# Fitting a nanobody to Helicobacter pyrroline-5-carboxylate reductase

The target was pyrroline-5-carboxylate reductase from Helicobacter, the enzyme that completes proline biosynthesis. The site was a mostly helical surface, bordered by loops and a strand.

Target sequence: MNNLLFIGYGHMTQAILKGMRAFLNPQQNIIIAGRNPANIEPFLKQEGLDFIKLKACNTICVDDMVVFLTLKPYAFNQFTYTGVANAVLSALAGVSIATLKQHLTANVFVRFMPNIAASMGLSATTMYLEPANTPQTPHLVTLLECFGSVVSVDKEHLIDASMATNGSSLAFLSLVAQGLIDAGVREGLSYKQAFRLVQRSFEGFASLLTTQSPQDITTAICTPGGASIEGLSVLEDRGVRGALMQACHAAVNKYR

Starting nanobody (126 residues): QVQLVESGGGPVEAGGSLRLSCAASGRTDSIHVMAWFRQAPGKEREFLSVLVIRTGISSIADSVKGRFTMSRDPAKITVYLQMNGLKPEDTAVYYCAALRRPSLRDLSLPSSYDDWGQGTQVTVSS

Here is the predicted structure of the unmutated complex.
Amino acid sequence: MNNLLFIGYGHMTQAILKGMRAFLNPQQNIIIAGRNPANIEPFLKQEGLDFIKLKACNTICVDDMVVFLTLKPYAFNQFTYTGVANAVLSALAGVSIATLKQHLTANVFVRFMPNIAASMGLSATTMYLEPANTPQTPHLVTLLECFGSVVSVDKEHLIDASMATNGSSLAFLSLVAQGLIDAGVREGLSYKQAFRLVQRSFEGFASLLTTQSPQDITTAICTPGGASIEGLSVLEDRGVRGALMQACHAAVNKYR
Amino acid sequence: QVQLVESGGGPVEAGGSLRLSCAASGRTDSIHVMAWFRQAPGKEREFLSVLVIRTGISSIADSVKGRFTMSRDPAKITVYLQMNGLKPEDTAVYYCAALRRPSLRDLSLPSSYDDWGQGTQVTVSS
């Protein structure tokens, strides 16, 4: 379907558009709507997407559109919506489909939770559809896959739970990366060397996870009496695994 | 390049069942979506079903809902079309199609697909 409507023009909209860029062309009907959509013009120019139409409005017609809701949750109810959308795809944290239905009519409602790697086409995205298994469902999955990988969940509340695994988790991984970089510098590497090696280690680890569990990877590296098991024992002694579980729980509870 | 080979067609009595398969070879890691179409004599290709390879999520056209089911091999290189309660009107050449990348295209349209099999004939006798 060639009729895309983005309601919102902030960082999330920009990340999705950048991740989808290779699949967009000037012949598609793509609109960014809101109160001040001109604010996205510098981004559109920078990315070669200035063919996208901008519509400043308070009343938004969604007839026959595939609608991305990517604005701040508090702004969603500031607009009047008319018409029947083909689909509504909401990235609004904490806003249920029941709440969306109070303001919008659509053939399908989707909640999705991407992450900031969407701008690189590498989002880890969860999605929930209502109703499930419509003729449009595979099309909506392939649409979201334009900016990353999609995991479908069968209960709406699992969208909120996914904050733990693919929402806030990149921030937690950034903390780990900084710790390893600093450790390398402490042991005598230059900052540039440590940064490069940690970056490559994350890349390799992600690849190993395609065929191995974290436990399998640990077992393969930790030889009896070796250095790796000694380091891992320190991390276990400090409760790193439990701290991550608590951090994730705190993030998920923000919207409960 | 992706090559698609359909199998499992043939003659069948009305009310019977057939299971079609489509095996993909070549650059199968590039396959994103696979679909089934059919073409009866003198008619345009009709969309039957589609499946997103990575997720296993599928849908079936209303005209055959309840009778036809699409599924995949867990190894992700073969898809199936299970056809039950066959009618003479189901007589057609059945085609497998593949789309190699995520897309904004309408998956019900034949023009959206990159690769096609040669087709397999299904003939339903009354």

Numbering runs sequentially along each chain, without an antibody scheme. Initially, the nanobody's CDR2 loop lay against target P135, T137, P138 and V141, CDR3 covered a patch around target F23, H139 and L143, and CDR1 reached target E145.

A script chose replacements, and each candidate was built on and compared with the incumbent, the best design so far. All structures and binding outcomes were computed, and none was measured.

## CDR3 and the patch around target F23

The first candidate, T55F+S103K+R105Y, changed residues with only glancing contacts: T55 near target V141, E145 and V150, S103 near target T142, L143 and C146, and R105 near target H139. Predicted binding was reduced. No reliable pose emerged, leaving the cause unclear, though the larger side chains at 55 and 103 may have crowded the interface.

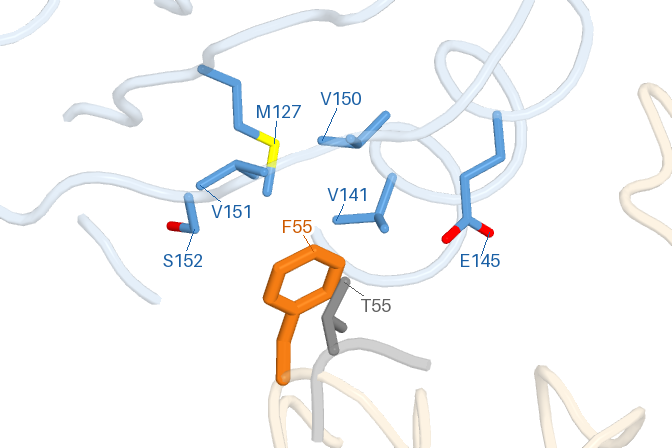
T55F, with the old side chain gray, the new one orange, and target residues including V141, E145 and V150 blue. Each close-up shows one of several predicted models, with close polar atoms joined by dashes; the text counts only contacts that most of the models share.

S103P+L104M+L107I altered the same serine and two leucines, L104 against target F23 and L143, and L107 against target P138 and H139. The combination was predicted to be deleterious. The nanobody could not be placed with confidence; proline may have strained the loop, or the reshaped hydrophobic side chains may have fitted poorly.

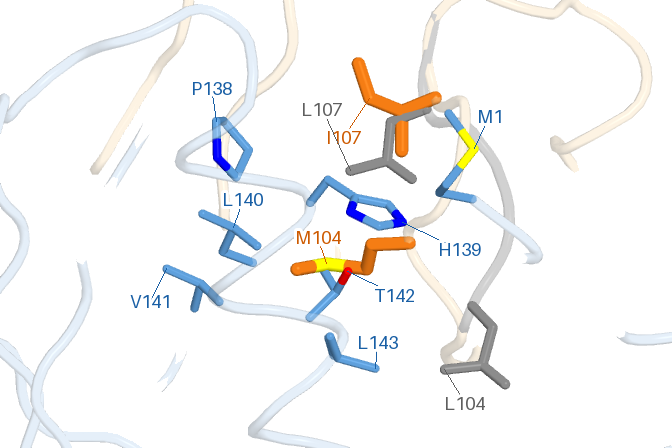
L104M and L107I, overlaid on the earlier pose, near target P138, H139 and L143.

L104V+R105N shortened the leucine on target F23 and L143 and replaced the arginine that grazed H139. Predicted binding improved, making this the incumbent. V104 kept both hydrophobic partners, added target L24, and hydrogen-bonded through its backbone to target N2, while N105 brushed M1, N2 and Q28.

Elsewhere, binder R54 gained a salt bridge to target E145 and binder S59 a hydrogen bond to the P135 backbone, although V52 lost its packing on target V141, as did L107 on P138. Smaller side chains may have let CDR3 settle more closely, but neither replacement was tested alone.

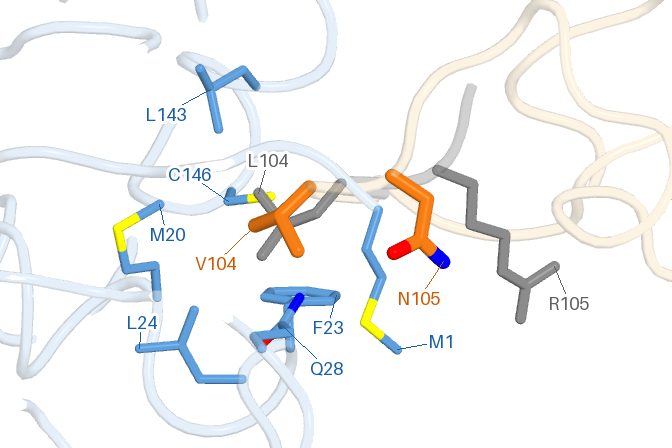
L104V and R105N with target residues including F23, L24, Q28 and L143.

V104P+L107R replaced that new valine and the leucine still resting on target H139. This candidate was expected to be a much weaker binder, and it had no dependable pose. Proline lacks a backbone NH and might have disrupted the bond to target N2, while arginine put a charge where a nonpolar side chain had packed.

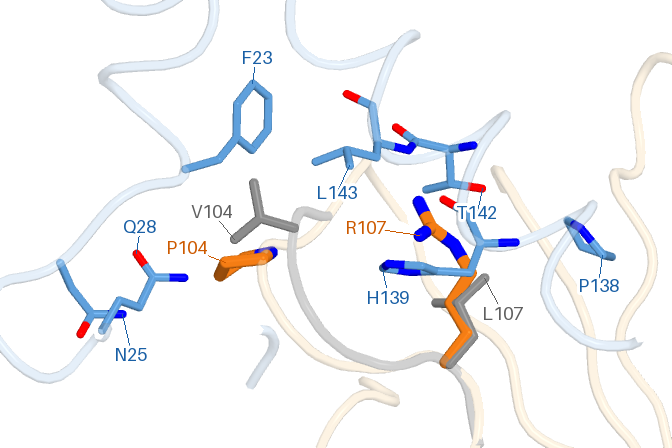
V104P and L107R, overlaid on the earlier pose, near target F23, H139 and L143.

## Along the target helix from T137 to C146

In S59Q+S103R, the first serine had touched target P135 and P138 and bonded to the P135 backbone, while the second sat loosely by T142. Predicted binding fell sharply. With the pose uncertain, one plausible reading was that longer side chains lacked room at one or both positions.

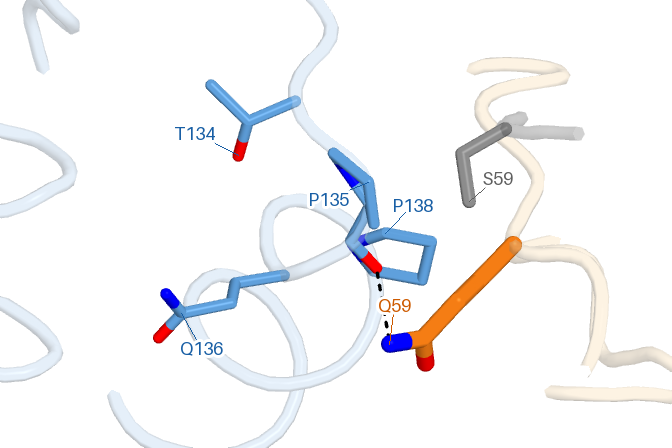
S59Q beside target T134, P135, Q136 and P138.

V52T+S59L+P102H changed S59 again, along with V52 on target P138 and P102 against target F23, E145 and C146. It was predicted to be severely damaging. No convincing complex formed in the model. Leucine could not supply serine's side-chain hydrogen bond, and the other replacements added polarity at packing positions, so any of them could have contributed.

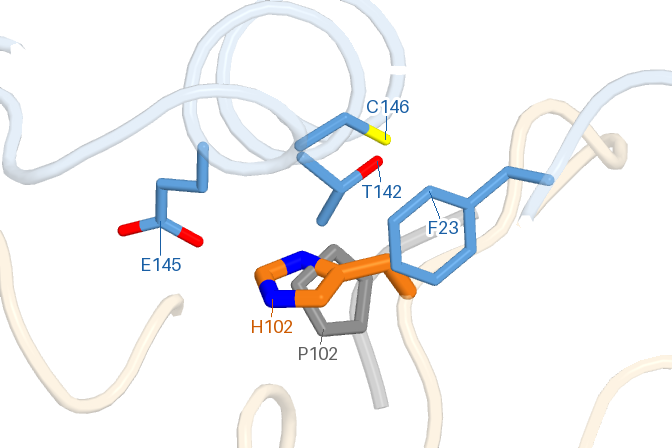
P102H among target F23, T142, E145 and C146.

Next came H32S+S103T+S108N. H32 in CDR1 had leaned on and hydrogen-bonded to target E145; in CDR3, S103 had skimmed the helix and S108 had no lasting contact. The set was predicted to be beneficial and was carried forward. The T103 backbone now bonded to target T142, and L107 regained target P138. S32 only grazed the helix, N108 stayed clear, and the R54 salt bridge disappeared. Branched threonine may have steadied the loop, though its contribution was not isolated.

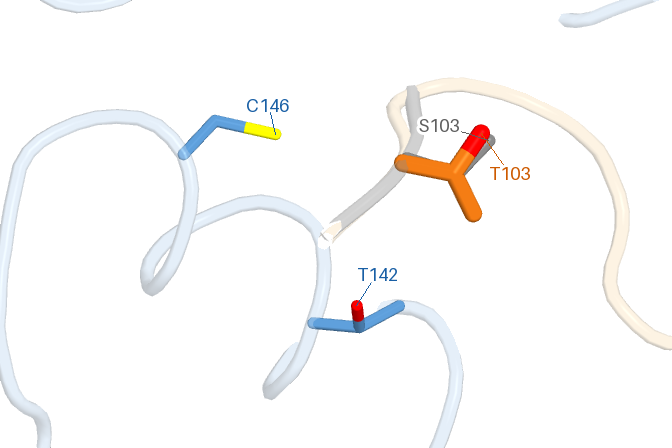
S103T beside target T142 and C146.

R54N+T55V changed CDR2 residues in light contact, R54 with target E145 and T55 with V141, E145 and V150. Predicted binding was essentially unchanged, so the incumbent stayed. N54 remained marginal, while V55 nestled against target V141, a hydrophobic pairing that brought no net gain in this combination.

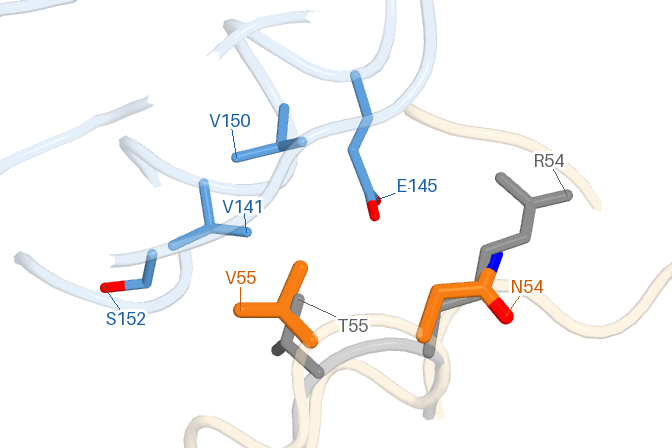
R54N and T55V near target V141, E145, V150 and S152.

P102K alone replaced the proline seated against target F23, E145 and C146. It was predicted to be strongly deleterious and gave no trustworthy pose. A flexible, charged lysine probably could not reproduce the ring's compact fit or its restraint on CDR3, even with an acidic partner nearby.

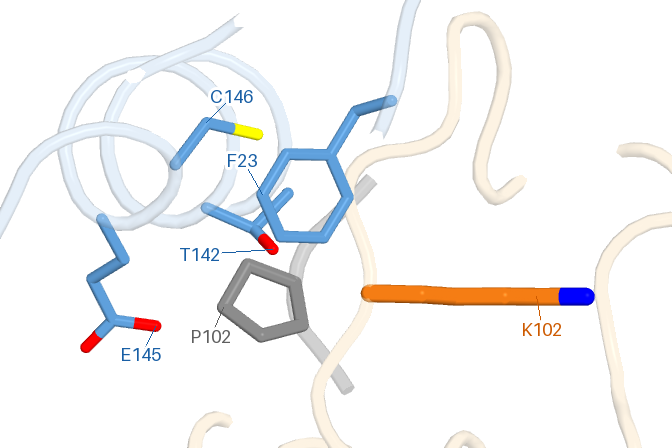
P102K, overlaid on the earlier pose, with target F23, T142, E145 and C146.

V50W+R101I changed the CDR2 valine on target P138 and the CDR3 arginine on target F23. Predicted binding was greatly reduced. The arrangement of the complex was unresolved; tryptophan may have been too bulky, or isoleucine too short to reach F23.

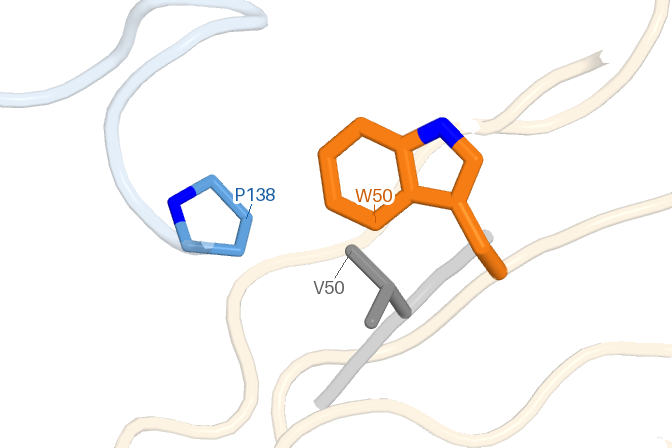
V50W facing target P138.

T55I+I57M+L107G combined the peripheral T55 with I57, which lay on target T137, P138 and V141, and L107, now against P138, H139 and T142. The expected result was a far weaker binder, with no well-defined pose. Glycine removed a packing side chain and may have loosened CDR3, though the CDR2 replacements could also have mattered.

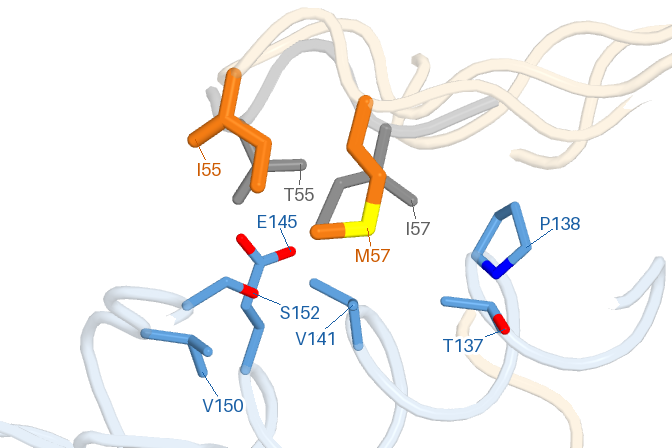
T55I and I57M with target residues including T137, P138 and V141.

## The base of CDR3 and the flanks of the site

S112T added a methyl group to a CDR3 residue with no persistent target contact. This was predicted to be advantageous, and the candidate became the incumbent. T112 also stayed off the target, and binder S59 lost its hydrogen bond to P135, so the contacts did not explain the gain.

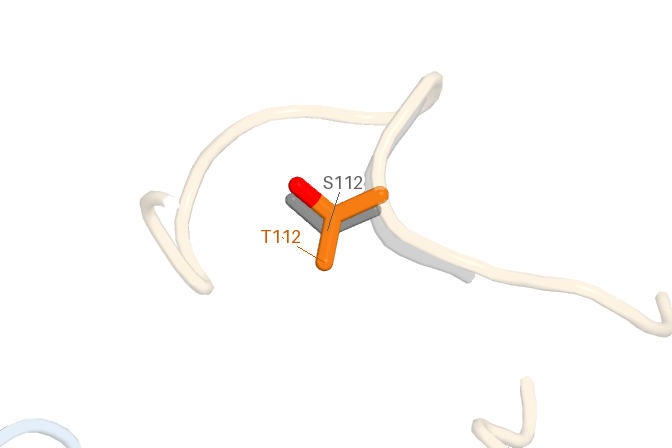
S112T, with no target residue close enough to draw.

I57L+S58I changed the isoleucine spanning target T137, P138 and V141, and its neighbor, which brushed P138. The pair was predicted to be highly damaging. L57 held T137 and V141 but lost P138, and I58 made no stable contact. Binder V52 and S59 also lost packing on target V141 and P135, respectively, suggesting that CDR2 as a whole sat less snugly.

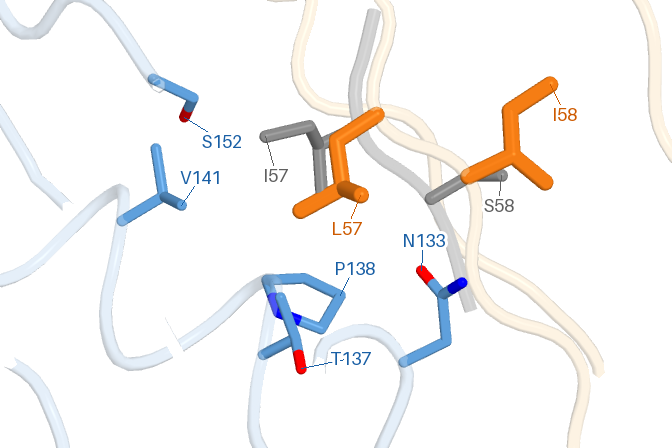
I57L and S58I near target residues including T137, P138 and V141.

S58T+R101Y replaced that same serine and the arginine lying on target F23. Predicted binding was reduced. T58 still skimmed target P138, but Y101 scarcely reached F23. Binder V104 also lost its packing on F23, and T103 its bond to target T142, consistent with a shift in CDR3.

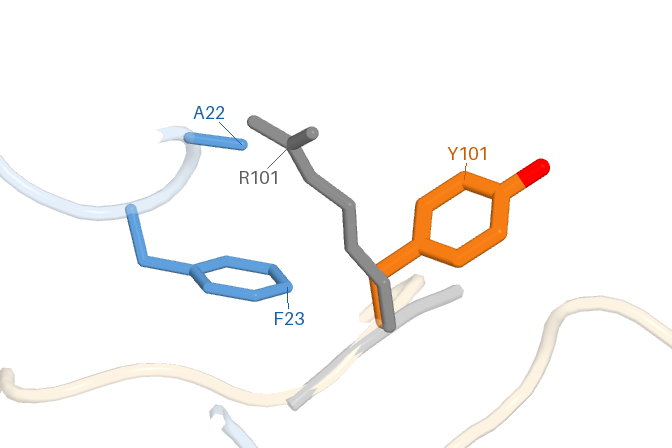
R101Y beside target A22 and F23.

G56E+S58T+R101Y repeated that pair and also replaced a CDR2 glycine that had no regular target partner. It too was expected to be a weaker binder than the incumbent. E56 found no partner, T58 and Y101 made only faint contact, and the T103 bond vanished again. Tyrosine may have disturbed CDR3 both times, but it was never separated from S58T.

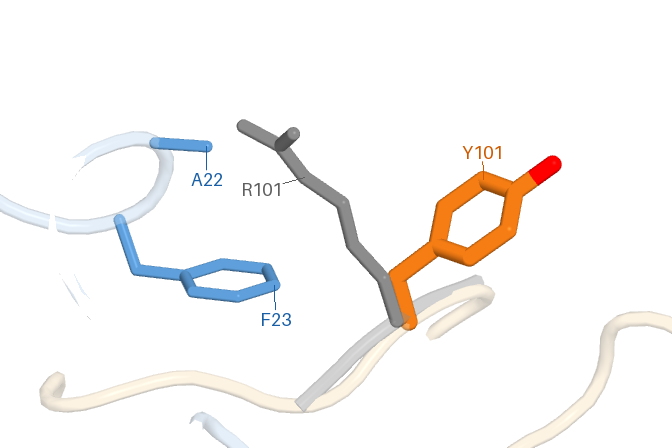
R101Y in this candidate, with target A22 and F23.

## The whole interface

The best design was the S112T candidate, carrying H32S+S103T+L104V+R105N+S108N+S112T. Its predicted binding was greatly improved over the start, and its interface was modelled with moderate confidence.

Final sequence: QVQLVESGGGPVEAGGSLRLSCAASGRTDSISVMAWFRQAPGKEREFLSVLVIRTGISSIADSVKGRFTMSRDPAKITVYLQMNGLKPEDTAVYYCAALRRPTVNDLNLPSTYDDWGQGTQVTVSS

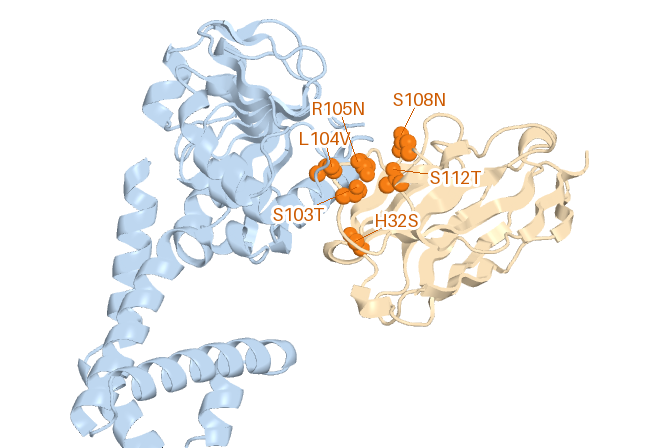
The final complex, with the target pale blue, the binder pale orange, and side chains that differ from the start as orange spheres.

In CDR2, the predictions favored keeping the branched hydrophobic V50, V52 and I57 over the target's P138 and V141 surface, with a small S59 beside P135. In CDR3, they favored R101 and a rigid P102 on target F23, a compact V104 against F23, L24 and L143, and a nonpolar L107 on P138, H139 and T142. Hydrogen bonds framed this packing: the backbones of binder T103, V104 and N105 met target T142, N2 and H139, respectively, and the neutral, polar N105 also bonded to target Q28.

The predictions did not require a salt bridge to target E145. They argued most directly against lysine at binder position 102. Less certainly, because these replacements came in combinations, they disfavored extra bulk at 50 or 59, substitutes for I57, R101 or L107, long cationic side chains at 103, and proline at 103 or 104.